# Single-residue edits to a minibinder against a bacterial phosphoesterase

The target was a bacterial phosphoesterase, or possibly one domain of it. Its binding site combined several loops with an adjoining helical surface.

Target sequence: MKLAIISDIHGSITALDQVLSRLDTWQPDHYLLLGDLLNHGPRNPVPEGYNPAAVAERLNELAPYIMAVRGNCDSEVDQMLLAFPITAPYNQLLVDGRRWFMSHGHLYRPDEVQLPADSVFLSGHSHVPVLERQGDQILMNPGSICFPRGELPASYGCYEAGVLSVKSCVDGRELLRLAL

Starting minibinder, 72 residues: GEPVPVEATWEPDEEKDVTVRALGKELTFTPLDKSKEVKSILVQQINVLGEDWVVVWFEDEDGDWAKNSKPI

In silico complex, binder last:
């Protein structure tokens, strides 16, 4: 199973087209979207290529293969434009016999959710890539495809064959890797 | 569409809900995370696909903003 993990799009069609172009050769089976899809929020600058309608249209082409959670910039008005559910505060998955918990990161922290040992905890919101073991959990943040913060470039996540990775949207290089 | 100003009332003490009057209707908005204090709000009226909506942004004590919205 191939999973793409994408977060913090903030309405940038430029960023979305870039990441989807990189994923086109890999052919993910599903897309996990960690929120902040269409809007940049009151304090962020308007991103390059800001076009929420175009982002919604492009994401809707993938709708049957998307699982999403609500970010802090998402709400019911954004749901009007999207053909897949976006308002759940979290989702849980069973992937290759392992529990995955996905949320945007503004409502849940790893120490606030009871999960089996060796669960994957997905979050976004910070725009900073994270991929590490912490306690008995595996923490992953794919970074933002639009607004990278910290020293790493815009980034996205991949899962294949028991391996998590974070890759650069700019050149496709592997930034972080963790074998489950 | 472009946001327009709307009339809103908000009691910042222990009451976290925001009441907004728009187009002759009264709407009440609750923040998703009731465990945090609301420091400020931003209220907008927008039109999306021909429907009027009110959007309320809640700023929490940590400076994080979160959005809620309702159709008019």
């Amino acid at each position: 199973m191939k999973l793409a993990i994408i977060s913090d799009i903030h309405g940038s069609i430029t960023a979305l087209d870039q990441v989807l172009s990189r994923l086109d050769t890999w052919q993910p089976d599903h897309y996990l979207l960690l929120g902040d899809l269409l809007n940049h929020g009151p304090r962020n600058p308007v991103p390059e290529g800001y076009n929420p309608a175009a982002v919604a249209e492009r994401l809707n082409e993938l709708a049957p293969y998307i699982m999403a959670v609500r970010g802090n910039c998402d709400s019911e008005v954004d749901q009007m434009l999207l053909a897949f559910p976006i308002t759940a505060p979290y989702n849980q998955l069973l992937v290759d016999g392992r529990r995955w918990f996905m949320s945007h990161g503004h409502l849940y922290r790893p120490d606030e959710v009871q999960l089996p040992a060796d669960s994957v905890f997905l979050s976004g919101h910070s725009h900073v890539p994270v991929l590490e073991r912490q306690g008995d959990q595996i923490l992953m943040n794919p970074g933002s495809i639009c607004f990278p913060r910290g020293e790493l470039p815009a980034s996205y996540g991949c899962y294949e064959a028991g391996v998590l990775s974070v890759k650069s949207c700019v050149d496709g290089r592997e930034l972080l890797r963790l074998a489950l | 569409g472009e946001p327009v100003p709307v009339e809103a009332t908000w009691e910042p003490d222990e009451e976290k809900d925001v009441t907004v009057r728009a187009l002759g209707k009264e709407l009440t908005f609750t923040p998703l995370d009731k465990s945090k204090e609301v420091k400020s709000i931003l209220v907008q009226q927008i039109n999306v696909l021909g429907e009027d909506w009110v959007v309320v942004w809640f700023e929490d004590e940590d400076g994080d903003w979160a959005k809620n919205s309702k159709p008019i």

The target's loops presented N39, G41–R43, R70–S75 and L107, and its helical surface presented E76, D78 and the hydrophobic V77, M80 and L81. The binder met them mainly with strands 4, 5 and 6. All structures and binding outcomes here were computational predictions, untested by experiment. Each candidate carried one edit and was compared with the template, the best design up to that point.

## 1. Q44→E

Binder Q44, on strand 4, had no steady contact with the target. Changing it to glutamate was expected to help, and this candidate became the template. E44 made no steady contact either, and binder K67 stopped packing on target D74. The contacts did not explain the gain.

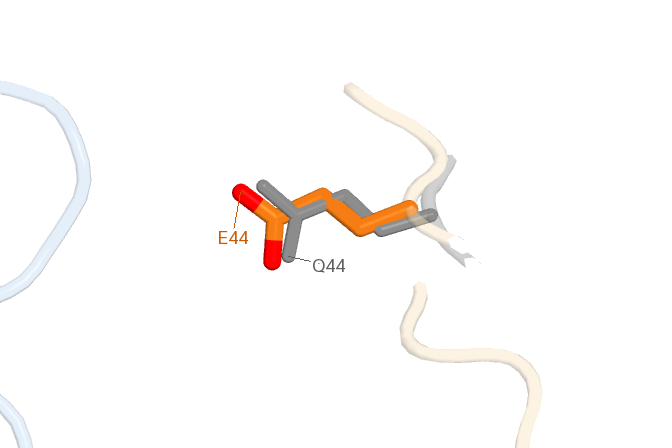
Q44→E, with no target residue near enough to draw; close-ups show the old side chain in gray, the new one in orange and target residues in blue. These views use one predicted model apiece and draw its polar contacts as dashes; a bond that most other predictions lack is treated as absent in the text.

## 2. E51→R

This edit reversed the charge of binder E51, a strand 5 residue resting on target M80. No change in binding was expected, and the template stood. R51 only grazed M80, while binder G63 gained a backbone hydrogen bond to target R43 and binder K67 again touched target D74. The glutamate's packing appeared dispensable.

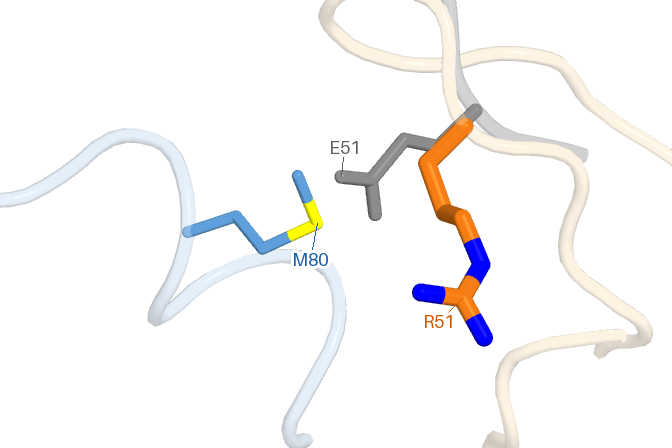
E51→R beside target M80.

## 3. A66→E

Binder A66, on strand 6, packed against target N72. A glutamate here was expected neither to help nor to hurt and was not kept. It merely brushed target N72, H106 and L107, and binder K67 lost its hydrogen bond to the target C73 backbone. The added charge apparently found no partner.

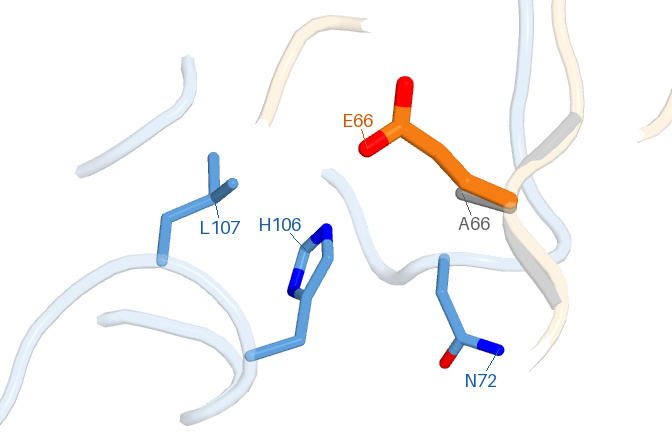
A66→E with target N72, H106 and L107.

## 4. K67→L

Binder K67, on strand 6, hydrogen-bonded through its backbone to target R70 and N72. It also bonded to the C73 backbone, packed on C73 and S75, and formed a salt bridge with D78. Replacing it with leucine was expected to hurt, so lysine stayed.

L67 kept the bonds to R70 and N72 and packed on C73, D74 and S75, but lost the salt bridge and the C73 bond. New hydrogen bonds from binder N68 and S69 to target R70 and E76 did not compensate. A hydrocarbon side chain probably suited this acidic spot poorly.

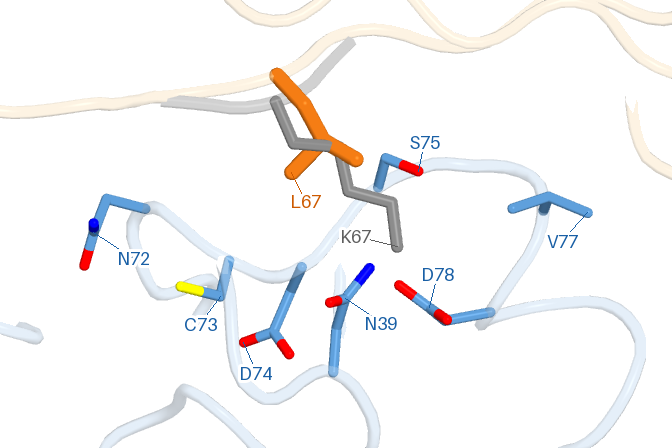
K67→L among target N72, C73, D74, S75 and D78.

## 5. E59→H

Binder E59, on strand 5, lacked any lasting target contact. Histidine was expected to make no difference and was not adopted. H59 likewise engaged nothing. Binder D64 came to touch target H125, while binder A66 lost its packing on target N72 and K67 its bond to target C73, suggesting that these two contacts mattered little.

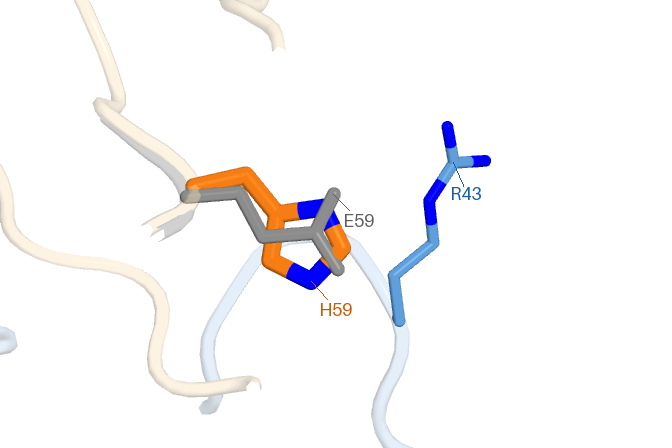
E59→H near target R43.

## 6. W57→N

On strand 5, binder W57 lay against target N39, G41, P42 and C73. The edit to asparagine was expected to hurt, and the template was retained. N57 reached only P42, and the same A66 and K67 contacts disappeared as in candidate 5. Since that candidate had tolerated their loss, the likelier cause was removal of the broad indole ring, which spanned two target loops.

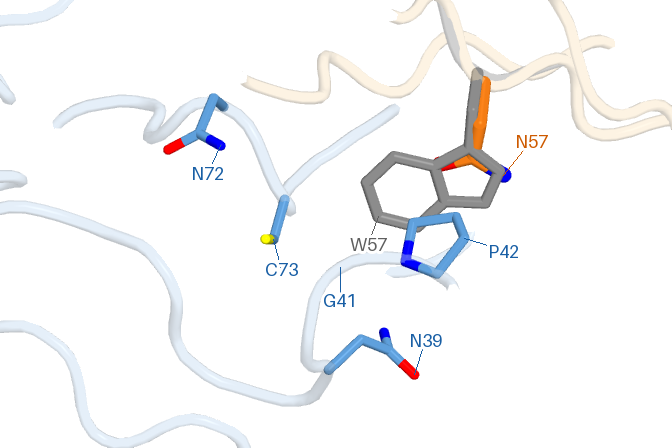
W57→N with target N39, G41, P42, N72 and C73.

## 7. P12→V

Binder P12 sat on strand 1 without steady target contact. Valine in its place was expected to help, and the edit joined E44 in the template.

V12 also stayed off the target. Binder L32 gained packing on target L107, while I46 loosened from target V77, A66 loosened from target N72, and K67 lost its bond to target C73. Valine generally suits a strand better than proline, so the benefit may have come through the binder's fold; the contacts offered no clear explanation.

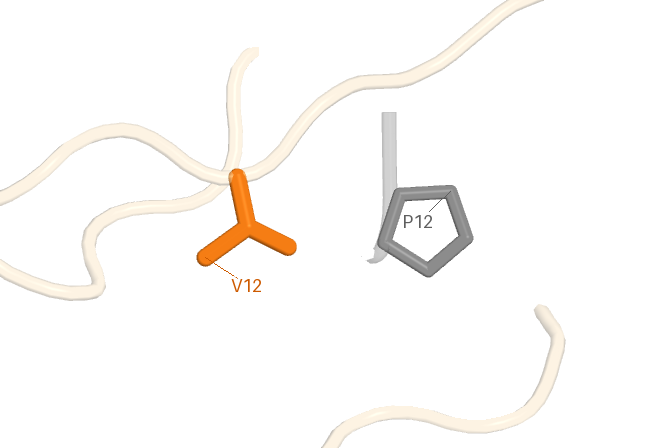
P12→V, with the old binder laid onto the new pose and no target residue near enough to draw.

## 8. A66→S

In the new template, binder A66 only skimmed target N72. Serine was expected to leave binding about the same and was not carried forward. S66 did pack on N72, but its hydroxyl added no hydrogen bond. As with glutamate, side-chain identity seemed to count for little here.

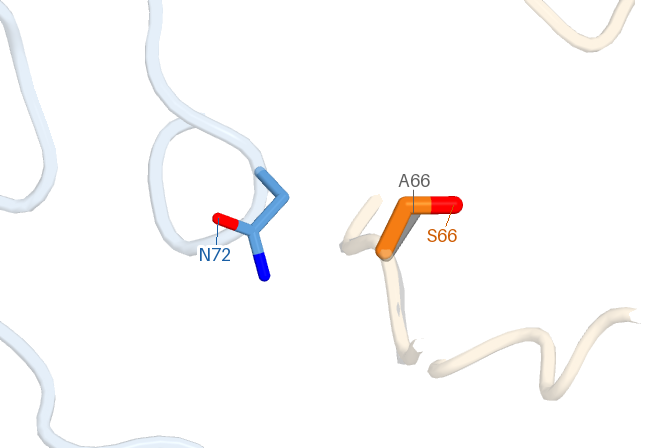
A66→S beside target N72.

## 9. V48→E

Binder V48, on strand 4, touched the hydrophobic patch of target V77, M80 and L81. The expected effect of glutamate was neutral, and valine remained. E48 lost M80 but still packed on V77 and L81. Its methylene groups may have supplied enough nonpolar contact while the carboxylate stayed in solvent.

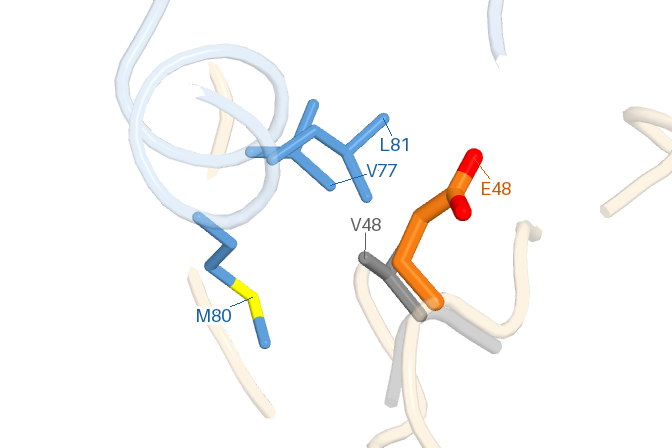
V48→E against target V77, M80 and L81.

## 10. I46→L

Binder I46, also on strand 4, was by now in only marginal contact with target V77. Its isomer leucine was expected to bring no gain or loss, leaving the template as it was. L46 restored packing on V77, but one small hydrophobic contact was apparently too little to matter.

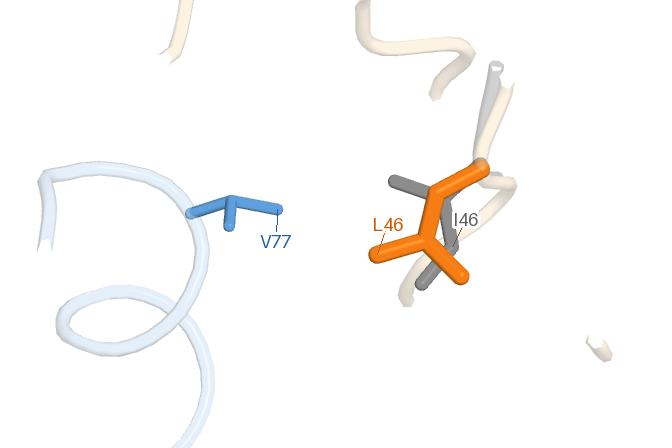
I46→L beside target V77.

## 11. L32→D

Binder L32, in a loop, packed on target R70 and L107. With aspartate, binding was expected to be essentially unchanged, and the edit was set aside. D32 formed a salt bridge with R70 and still touched L107. The ion pair may only have offset the lost nonpolar packing and the cost of stripping water from the charges.

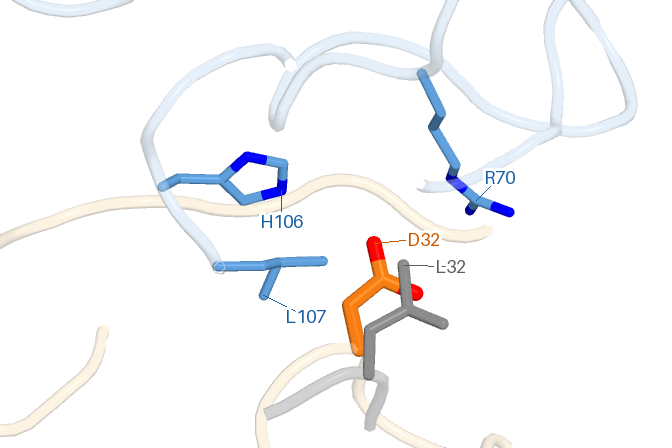
L32→D with target R70, H106 and L107.

## 12. E51→K

Binder E51, still packed on target M80, was changed to lysine. This was expected neither to help nor to hurt, so E51 stayed. K51 packed on M80 too. Together with the arginine result, this suggested that the sign of the charge was unimportant here.

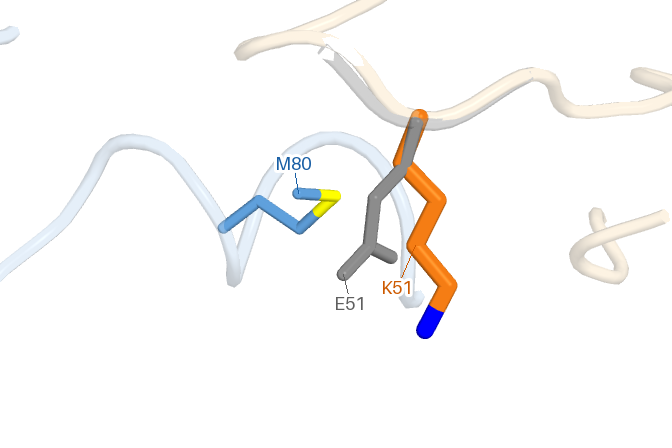
E51→K beside target M80.

## 13. L32→Q

Binder L32, lying against target R70 and L107, was next replaced with glutamine. The edit was expected to help and entered the template alongside V12 and E44.

Q32 gave up L107 but kept its packing on R70, and it hydrogen-bonded to target H106 and the backbones of N72 and D74. Binder A66 regained target N72, and binder S69 added hydrogen bonds to target E76. Glutamine is longer than aspartate, and its amide both donates and accepts hydrogen bonds. It probably satisfied polar groups that neither leucine nor aspartate had engaged.

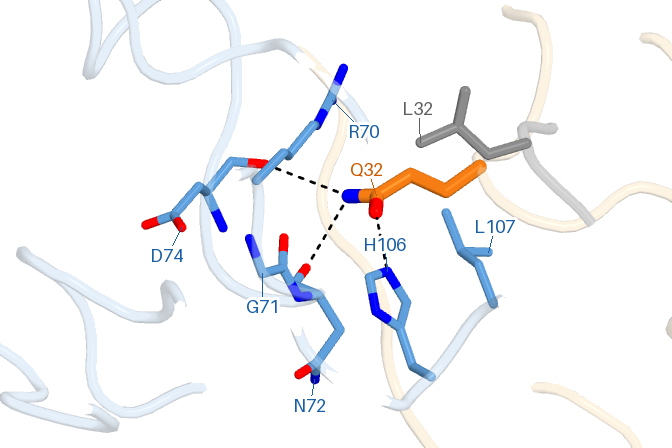
L32→Q among target R70, N72, D74, H106 and L107.

## 14. V48→I

In this template, binder V48 packed on target V77 and L81. The larger isoleucine was expected to perform about equally and was not retained. I48 reached M80 as well. The similar outcomes for valine, glutamate and isoleucine implied that covering M80 from this position added little.

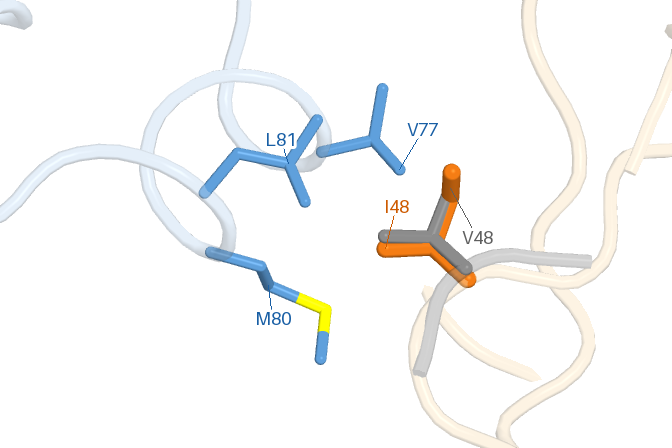
V48→I against target V77, M80 and L81.

## 15. N68→K

Binder N68, on strand 6, lightly touched target R70, S75 and E76. No net effect was expected from lysine, and the template held. K68 formed a salt bridge with E76 but sat close to the positive R70. Binder K67 lost its backbone bond to R70, while Q32 gained a bond to the target G71 backbone. These gains and losses plausibly cancelled.

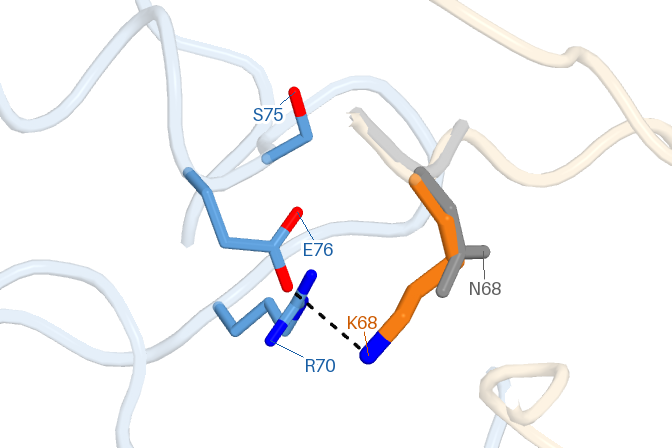
N68→K with target R70, S75 and E76.

## 16. D64→E

Binder D64, on strand 6, formed a salt bridge with target R43. Lengthening it to glutamate was expected to make no difference, so aspartate was kept. E64 made the same bridge, suggesting that the flexible arginine could accommodate either length.

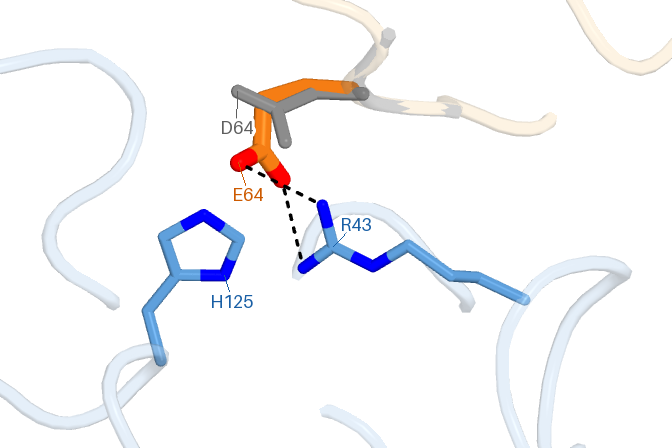
D64→E with target R43 and H125.

## 17. D64→G

This edit removed the side chain that paired binder D64 with target R43. Binding was expected to stay level, and the template did not change. G64 had no steady contact, while binder W65 now packed on R43. Either the salt bridge contributed little or the tryptophan contact made up for it.

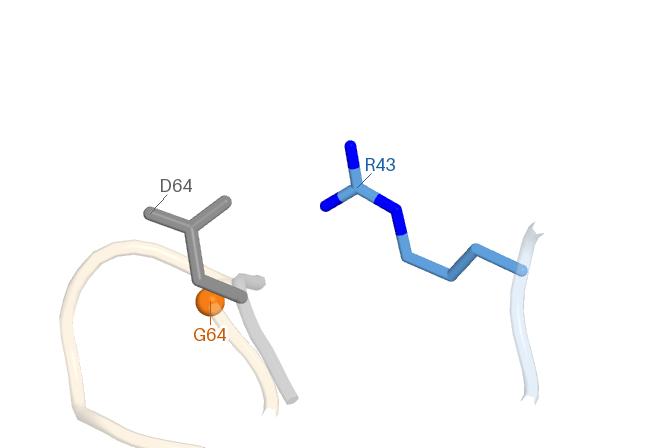
D64→G near target R43.

## 18. K67→Y

Binder K67 still bonded through its backbone to target R70 and N72, packed on C73 and S75, and paired with D78. Tyrosine was expected to hurt and was not adopted.

Y67 preserved the backbone bonds, packed on C73, D74 and S75, and hydrogen-bonded to D78, while binder S69 lost one bond to target E76. Both tyrosine and leucine had thus added packing yet fared worse than lysine. The missing positive charge was the likeliest shared cause, and a neutral hydrogen bond did not appear to replace it.

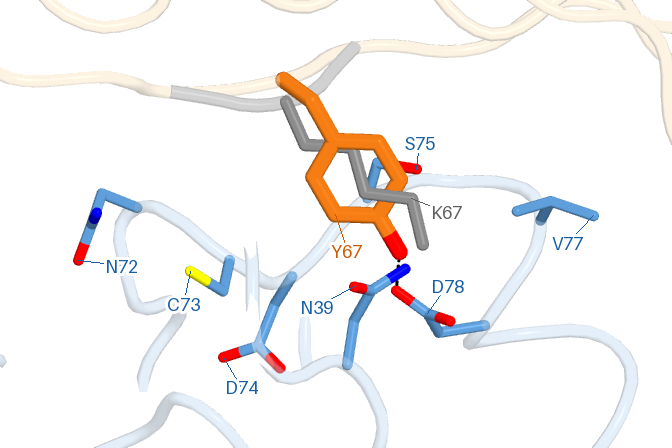
K67→Y among target N72, C73, D74, S75 and D78.

## The resulting design and what the target favored

The best design was candidate 13, carrying Q44→E, P12→V and L32→Q. It was expected to bind far better than the starting design, and its interface was predicted with confidence.

Final sequence: GEPVPVEATWEVDEEKDVTVRALGKELTFTPQDKSKEVKSILVEQINVLGEDWVVVWFEDEDGDWAKNSKPI

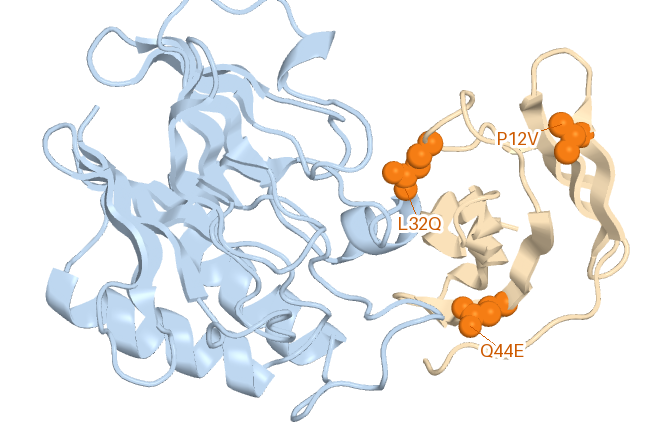
The final complex, with the target in pale blue, the binder in pale orange and side chains that differ from the start as orange spheres.

The predictions favored three side chains most clearly: a positive lysine at binder position 67 opposite target D78, a broad aromatic ring at 57 across target N39, G41, P42 and C73, and a neutral amide at 32 reaching target H106 and the N72 and D74 backbones. They also favored V12 and E44, although neither had a steady target contact.

The rest of the modelled interface came largely from residues that were never varied. Binder W65 joined K67 in backbone bonding to target N72, and S69 supplied hydrogen bonds at target S75–V77. Binder L49 and W53 covered the hydrophobic helical patch, while L42 and W65 packed on target P42.

Binder positions 46, 48, 51, 59, 64, 66 and 68 tolerated the edits tried, and extra packing or a new salt bridge there brought no predicted gain. The predictions argued against removing the charge at 67, shrinking the ring at 57 to a small polar group, or placing a positive side chain where pairing with target E76 also brought it close to R70 in the hope of a gain.